# A nanobody against a bacterial nuclear transport factor 2 family protein

The starting design was a 116-residue nanobody that met its target, a bacterial protein of the nuclear transport factor 2 family, with all three CDR loops. Every structure and binding outcome here was computed, and none was measured.

The target, possibly one domain of the protein: MDHRQVWERYAQSWKVKTAKEKRALFAESLSPECVYQDPLQRCAGFEELEAYMLAFHQQIPGGHFVTKRFRTHHDKSIAEWDMCGADGQVLGDGVSFGEYDAAGRLVRMTGFFDVPDPQ

The starting nanobody: QVQLVESGGGLVRTGGSLRLSCAASGSGTVLLLVKWYRQAPGLQREWIATIRLNGDTEYASSVEGRFTGSRENEETVYLYLNNLEPEDTAVYYCEVIGFFSKGSYWGQGTQVTVSS

Backbone model:
């Protein structure tokens, strides 16, 4: 099980439209005990992550992430990505840190990107 | 285009309570991250509360224990102001933080006046 392949299945889960499609990809890429975190939200487990991804699509219909660079060693990864709209235009960018469990599934996904209202 | 409307302000006596609301007008826009601020006359705008999509809340020490934020649904957030003091007199604003290119949105504010 290649960390890059697991990461790309996870990234695809942001792109697919329905909760059912997202859950199928979660089962292939994520631990049920996963924790997602970024500057806007923390999501523990599949239910919270799915809800957050659906909220993402309400604001940015067709929004998705394109991995530009991926590095991995041991049980860690770092991905540099563009956030794209439905027509492929780049709307933002960022970096994500990943941690993988012994089964090779993502168990932590931590995103870093600029927000418009710094504290 | 998202428009935010704060409401629920008014005149209340010391020790009274108010419920403020922050709601999107027009579209069914999700209020992902809501921050409440207030601005008293002659002072800078002060952050007082944050309400996240999952219901998590954070408060400034000046209001913790007296103010409670809650989420009604994806489009409406409340701020309950309890045990009001004259020093709480201010215009209260909500800010909604959006993803990336969506930026942030502010309402026009709602006046809260606390009399002795």
């Amino acid at each position: 099980m290649d960390h890059r392949q697991v990461w790309e299945r996870y990234a695809q889960s942001w792109k697919v439209k329905t909760a059912k499609e997202k859950r199928a990809l979660f089962a292939e890429s994520l631990s049920p005990e996963c924790v997602y975190q970024d500057p806007l939200q923390r999501c523990a487990g599949f239910e919270e992550l799915e809800a957050y991804m659906l909220a993402f699509h309400q604001q940015i219909p067709g929004g998705h992430f394109v991995t530009k660079r991926f590095r991995t060693h041991h049980d860690k990864s770092i991905a540099e990505w563009d956030m794209c709209g439905a027509d492929g235009q780049v709307l933002g960018d960022g970096v994500s840190f990943g941690e993988y469990d012994a089964a090779g599934r993502l168990v932590r996904m931590t995103g870093f990107f600029d927000v418009p209202d710094p504290q | 285009q998202v428009q935010l409307v704060e409401s629920g302000g008014g005149l209340v006596r010391t020790g009274g309570s108010l419920r403020l609301s922050c709601a999107a007008s027009g579209s069914g826009t999700v209020l992902l991250l809501v921050k409440w601020y207030r601005q008293a006359p002659g002072l800078q705008r002060e952050w007082i509360a944050t309400i996240r999509l999952n219901g998590d809340t954070e408060y400034a020490s000046s209001v913790e224990g007296r103010f409670t934020g809650s989420r009604e649904n994806e489009e409406t957030v409340y701020l309950y102001l309890n045990n009001l003091e004259p020093e709480d007199t201010a215009v209260y604003y909500c800010e909604v933080i959006g993803f990336f290119s969506k930026g942030s949105y502010w309402g026009q504010g709602t006046q809260v006046t606390v009399s002795s």

Numbering runs sequentially along each chain, rather than by an antibody scheme. CDR1 lay against the target's Leu40, Tyr52 and Gln58, while CDR2 hydrogen-bonded along Leu40 to Arg42. From CDR3, Phe99 rested beside the target helix bearing Tyr52 and Phe56, and Phe100 reached the target's Trp81, Met83 and Phe113.

Each round mutated the template, meaning the best nanobody so far, and was judged against it.

## The CDR3 tip and its neighbors

Round 1 combined Gly98Gln and Phe99Asn. The glycine had only brushed the target, while Phe99 touched the target's Leu40, Tyr52, Phe56, Gln59 and Ile60. By the model, this variant was far less likely to bind, and it was dropped. It could not be placed reliably, but a small polar amide would seem a poor match for that largely hydrophobic patch.

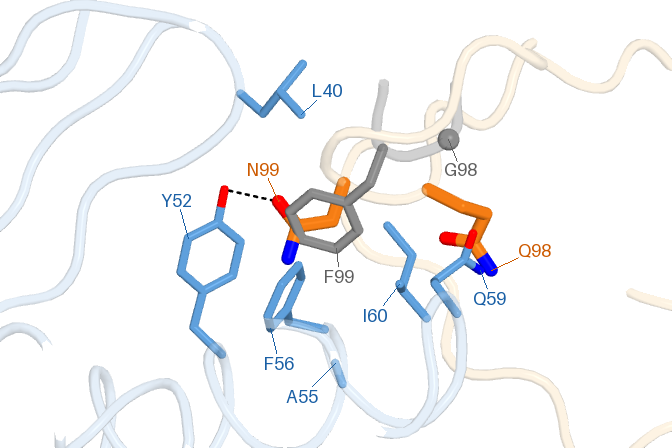
Phe99Asn and Gly98Gln near the target's Leu40, Tyr52, Phe56 and Gln59, with old side chains gray, new ones orange and target residues blue. These views use one predicted model apiece and draw its polar contacts as dashes; a bond that most other predictions lack is treated as absent in the text.

Round 2 tried Leu33Trp and Phe100Tyr, changing the residues against the target's Leu40 and its Trp81, Met83 and Phe113, respectively. Predicted binding was much worse, so the template stayed. With no dependable structure, a bulky indole and a possibly buried hydroxyl both remained suspects.

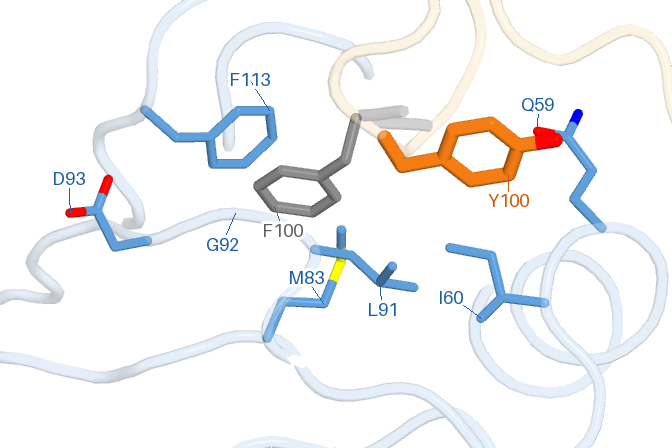
Phe100Tyr with the target's Met83, Leu91 and Phe113.

## CDR2 and the CDR3 flanks

Round 3 brought Leu53Phe and Ser101Gly. Leu53 had grazed the target's Gln41, Tyr52 and Ala55, and Ser101 its Leu91. The variant ranked far higher and became the template. Phe53 now pressed against all three of leucine's neighbors and made a backbone hydrogen bond to Gln41, while Phe100 gained the target's Trp14 and Phe56. The ring probably filled a gap, and glycine may have let CDR3 settle, though their shares could not be separated.

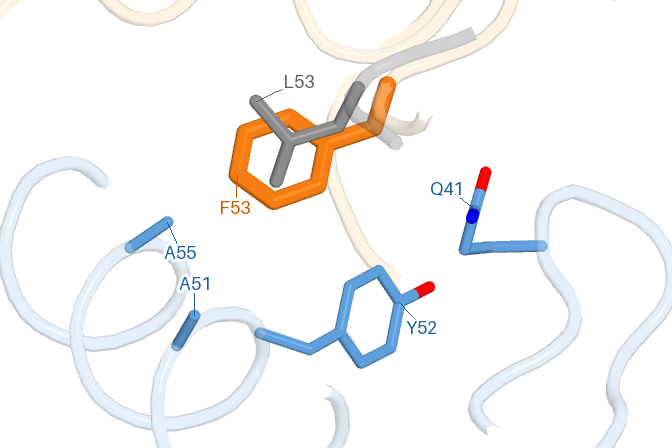
Leu53Phe beside the target's Gln41, Tyr52 and Ala55.

In round 4, Asn54Tyr replaced a residue lying against the target's Gln41, and Gly98Met one that skimmed its Leu40 and Gln59. The pair was predicted to be severely damaging and was discarded. Tyr54 reached the target's Glu48 and Ala51, and Met98 its Gln59, but Phe99 lost the target's Ala55 and Phe100 its Trp14. A side chain at 98 may have displaced the loop tip.

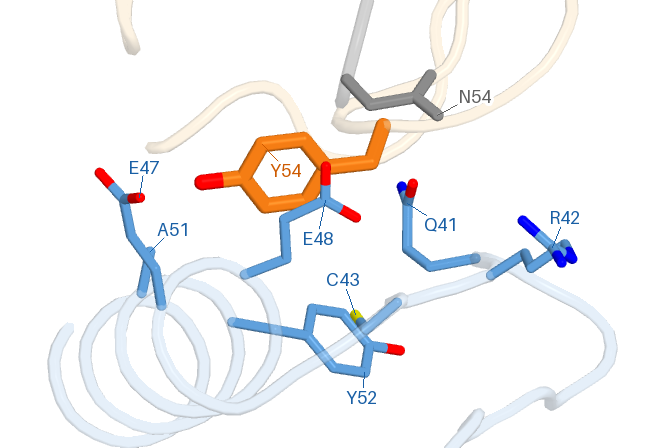
Asn54Tyr near the target's Gln41, Glu48 and Ala51.

Round 5 paired Val30Leu, at the target's Gln58, with Phe53Asp, at its Gln41, Tyr52 and Ala55. This was predicted to be tolerated, with no clear gain, so the template stood. Leu30 met the target's Ala55, while Asp53 lay against its Leu40 and Gln41 and hydrogen-bonded to its Arg42 backbone. These new contacts may have offset losing the ring.

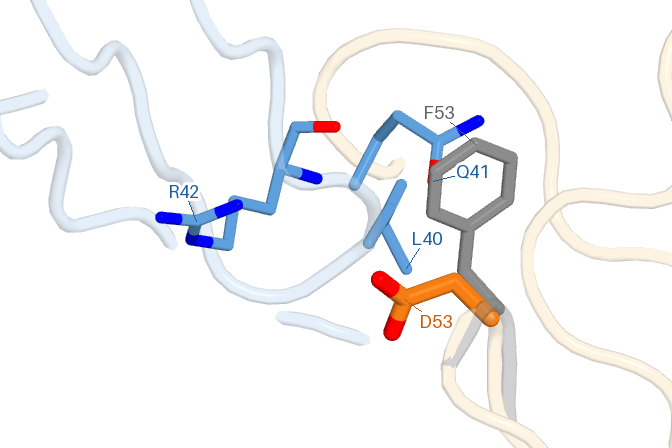
Phe53Asp with the target's Leu40, Gln41 and Arg42, the old binder laid onto the new pose.

Round 6 introduced Arg52Lys and Phe99Ile. The arginine had hydrogen-bonded to the target's Leu40 backbone, and Phe99 had covered its Tyr52, Ala55, Phe56 and Gln59. The variant ranked lower and was set aside. Lys52 found no lasting partner, and Ile99 missed the target's Ala55. Positive charge alone apparently could not replace arginine's reach and hydrogen bonding, although the smaller residue at 99 could also have been responsible.

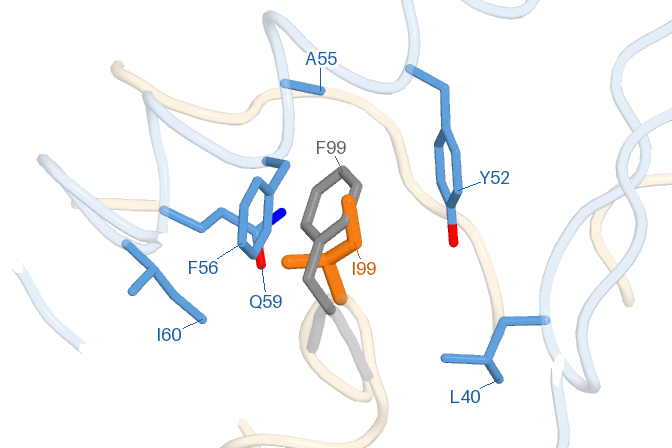
Phe99Ile among the target's Tyr52, Ala55, Phe56 and Gln59.

Round 7 changed that arginine with Arg52Phe and added Ser104Leu, where serine touched the target's Pro116. The model made binding far less likely, and neither was kept. Phe52 leaned on the target's Gln41, Leu104 shifted to its Pro118, and Phe99 lost its hold on the target's Ala55. A phenyl ring cannot donate arginine's hydrogen bond, which plausibly contributed.

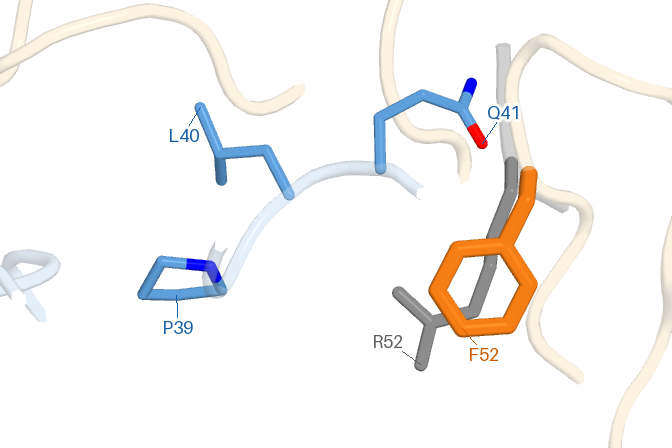
Arg52Phe by the target's Pro39, Leu40 and Gln41.

Round 8 combined Asn54Tyr with Lys102Thr. Asn54 touched the target's Gln41, while Lys102 lay on its Met83 and hydrogen-bonded to its Leu91 backbone. These mutations were predicted to improve binding and entered the template. Tyr54 spanned the target's Gln41 and Glu48, hydrogen-bonding to the backbone at Glu48 and Tyr52, whereas Thr102 made only light contact. Tyrosine's length and hydroxyl seemed to suit the site, pointing to Met98 as the likelier problem in round 4.

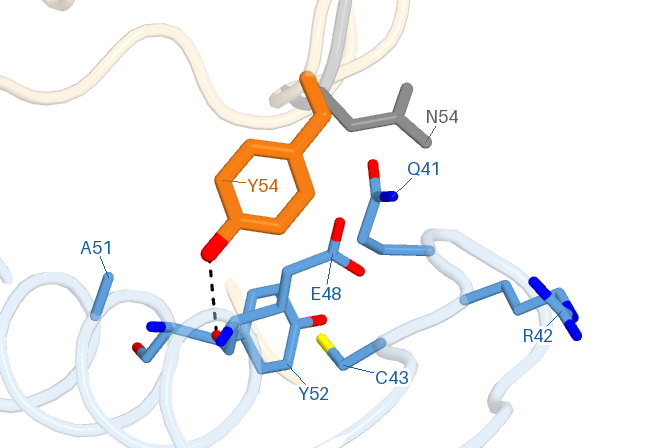
Asn54Tyr with the target's Gln41, Glu48 and Tyr52.

Round 9 tested Gly101Arg and Gly103Tyr. Both glycines passed close to the target's Pro116, with Gly101 also near its Leu40, Phe113 and Asp114. The variant fell far down the ranking and was abandoned. No trustworthy complex emerged, so crowding or lost backbone freedom could only be guessed at.

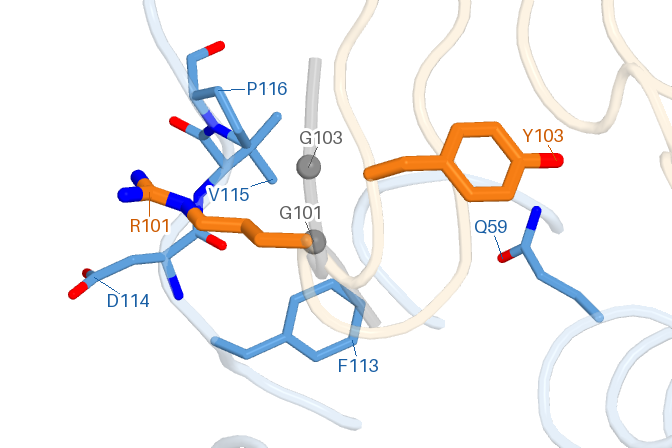
Gly101Arg and Gly103Tyr near the target's Gln59 and Phe113 to Pro116, the variant laid onto the earlier design's pose.

## CDR1 and the Leu40 edge

Round 10 made Leu32Pro and Asp56Glu. Leu32 had rested on the target's Leu40 and Tyr52, while Asp56 had no regular partner. The variant was predicted to bind better and became the template. Pro32 only grazed the target's Gln59, but Glu56 hydrogen-bonded to its Gln41, and Arg52 settled against its Leu40. Glutamate's extra methylene probably supplied the reach. Proline may have stiffened CDR1, though the contacts did not show a benefit.

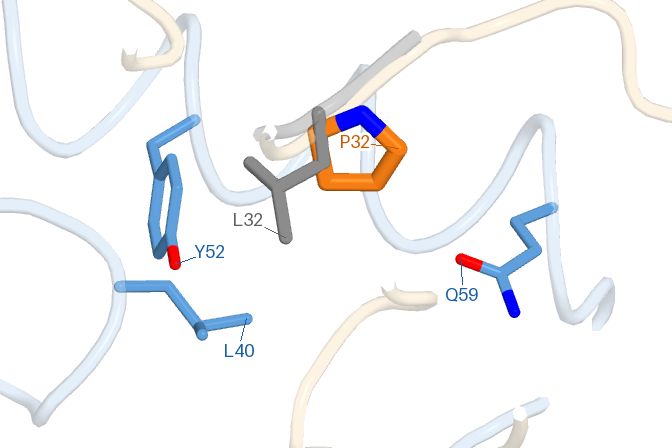
Leu32Pro near the target's Leu40, Tyr52 and Gln59.

Round 11 combined Gly28Asp, at the fringe of the target's Gln58, with Leu33Gln, against its Leu40. They were predicted to impair binding and were not retained. Asp28 made no persistent contact. Gln33 stayed on the target's Leu40 and hydrogen-bonded to its backbone, while Thr102 lost a hydrogen bond to the target's Gln59. Burying an amide against leucine may have cost more than the new bond returned.

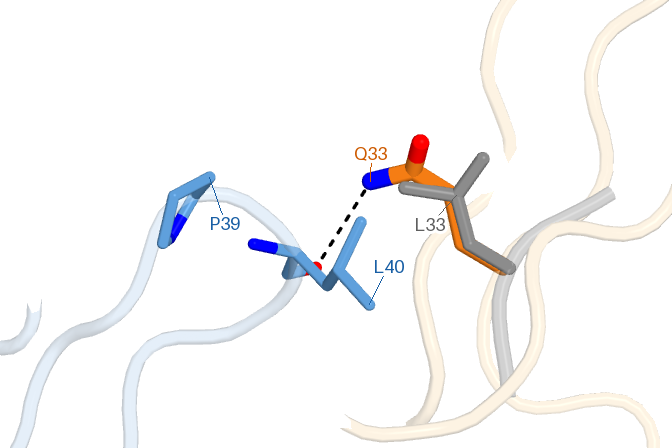
Leu33Gln beside the target's Pro39 and Leu40.

## The helix face and the Phe113 surface

Round 12 tried Phe53Leu and Phe99Val, altering two rings that shared the target's Tyr52 and Ala55. Predicted binding dropped sharply, leaving the template unchanged. Leu53 kept side-chain contact only with the target's Tyr52, Val99 no longer lay against its Gln59, and Arg52 lost contacts with the target's Pro39 and Leu40. Smaller hydrophobic groups seemed to cover this face less well.

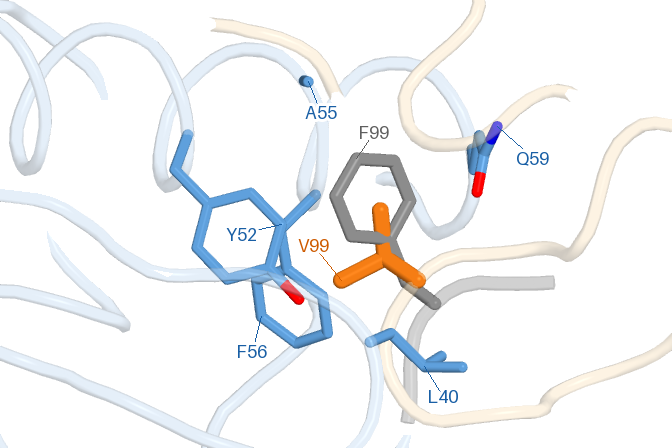
Phe99Val facing the target's Tyr52, Ala55, Phe56 and Gln59.

In round 13 came Phe53Thr and Tyr54Asn, at the rings linking the target's Gln41 to its Glu48, Tyr52 and Ala55. The variant ranked much lower and was rejected. Thr53 scarcely reached the target, Asn54 touched only the target's Gln41, and Glu56 lost its hydrogen bond. The short side chains probably could not bridge strand and helix.

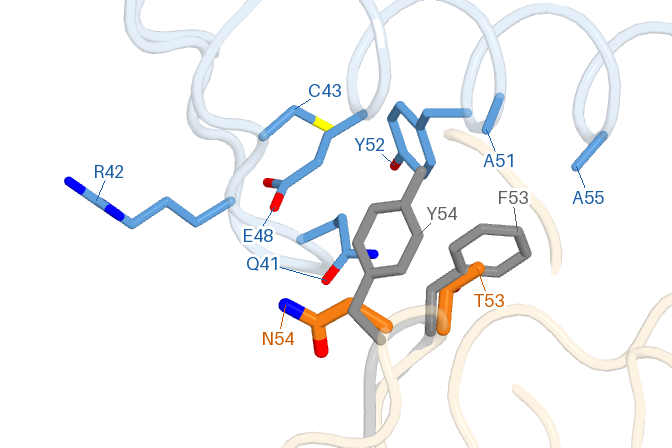
Tyr54Asn and Phe53Thr with the target's Gln41, Glu48, Tyr52 and Ala55.

Round 14 applied Gly101Leu and Gly103Phe to the glycines skirting the target's Pro116. The model judged this heavily damaging to binding, and the glycines stayed. Leu101 met the target's Leu40, Phe113, Val115 and Pro116, and Phe103 its Gln59. However, framework Tyr37 lost the target's Pro118, and Arg52 lost contacts with its Pro39 and Leu40. The added bulk may have levered other residues away.

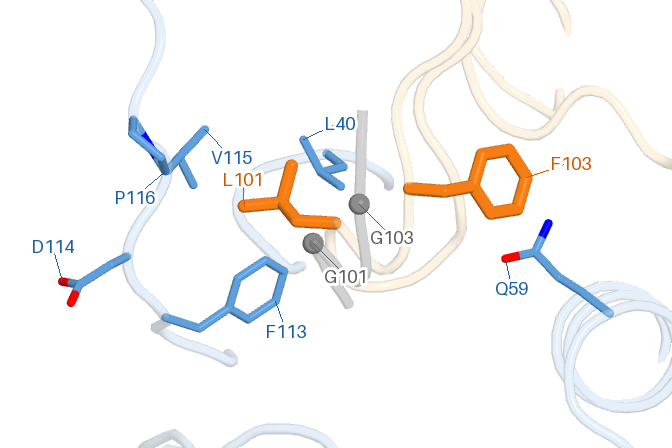
Gly101Leu and Gly103Phe near the target's Leu40, Gln59, Phe113 and Pro116.

Round 15 joined Gly28Ile, near the target's Gln58, to Phe99Leu, on its Tyr52, Ala55, Phe56 and Gln59. The variant was predicted to bind far worse and was not adopted. Ile28 found no stable partner, and Leu99 kept all the ring's neighbors, although Arg52 and Tyr54 lost hydrogen bonds. Contacts at the mutated positions did not explain so large a fall.

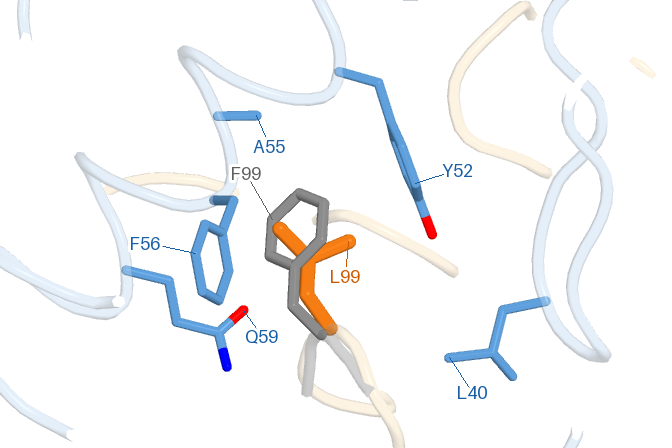
Phe99Leu against the target's Tyr52, Ala55, Phe56 and Gln59.

Round 16 tested Tyr54Glu and Phe100Met. Tyr54 lay on the target's Gln41 and Glu48, and Phe100 among its Trp14, Phe56, Phe65, Met83 and Phe113. Binding became far less likely by the model, and the template stood. The complex was too uncertain to read, but glutamate might have repelled the target's Glu48, and methionine might have filled the aromatic pocket poorly.

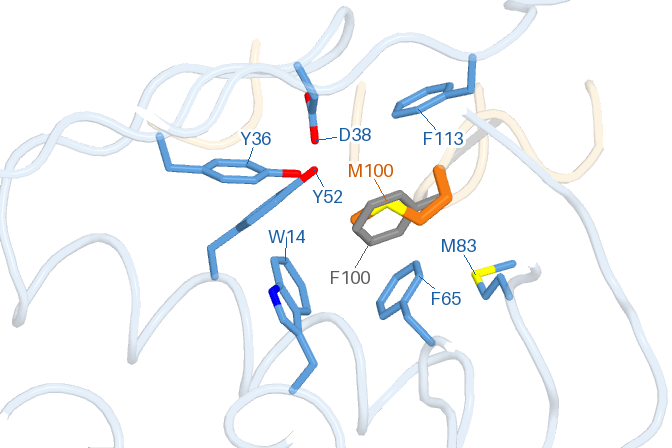
Phe100Met among the target's Trp14, Phe65, Met83 and Phe113.

## The assembled interface

The best design came from round 10 and carried Leu32Pro, Leu53Phe, Asn54Tyr, Asp56Glu, Ser101Gly and Lys102Thr. It ranked far above the start, with a confidently predicted interface.

Its sequence: QVQLVESGGGLVRTGGSLRLSCAASGSGTVLPLVKWYRQAPGLQREWIATIRFYGETEYASSVEGRFTGSRENEETVYLYLNNLEPEDTAVYYCEVIGFFGTGSYWGQGTQVTVSS

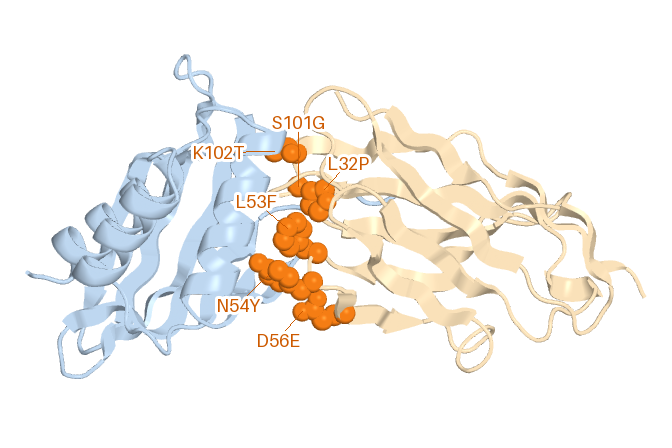
The final complex, with the target pale blue, the binder pale orange and side chains differing from the start as orange spheres.

## What this target wants from a binder

Because mutations came in pairs, each preference is an inference. The predictions favored two CDR3 phenylalanines: Phe99 on the target's Tyr52, Ala55, Phe56 and Gln59, and Phe100 in its hydrophobic pocket of Trp14, Phe56, Phe65, Met83 and Phe113. Every variant replacing either ranked lower.

In CDR2, they favored Arg52 for hydrogen bonds to the target's Pro39 and Leu40 backbone, Phe53 and Tyr54 to bridge its Gln41 and the helix, and Glu56 to reach that same glutamine. Aspartate at 53 was tolerated alongside Val30Leu, so that ring was not the only option. In CDR1, Leu33 suited the target's Leu40.

The predictions disfavored large side chains in place of the nanobody's glycines at 98, 101 and 103, and smaller aliphatic or polar residues in place of its CDR3 rings. They also warned against trusting a new contact that came at the expense of existing ones.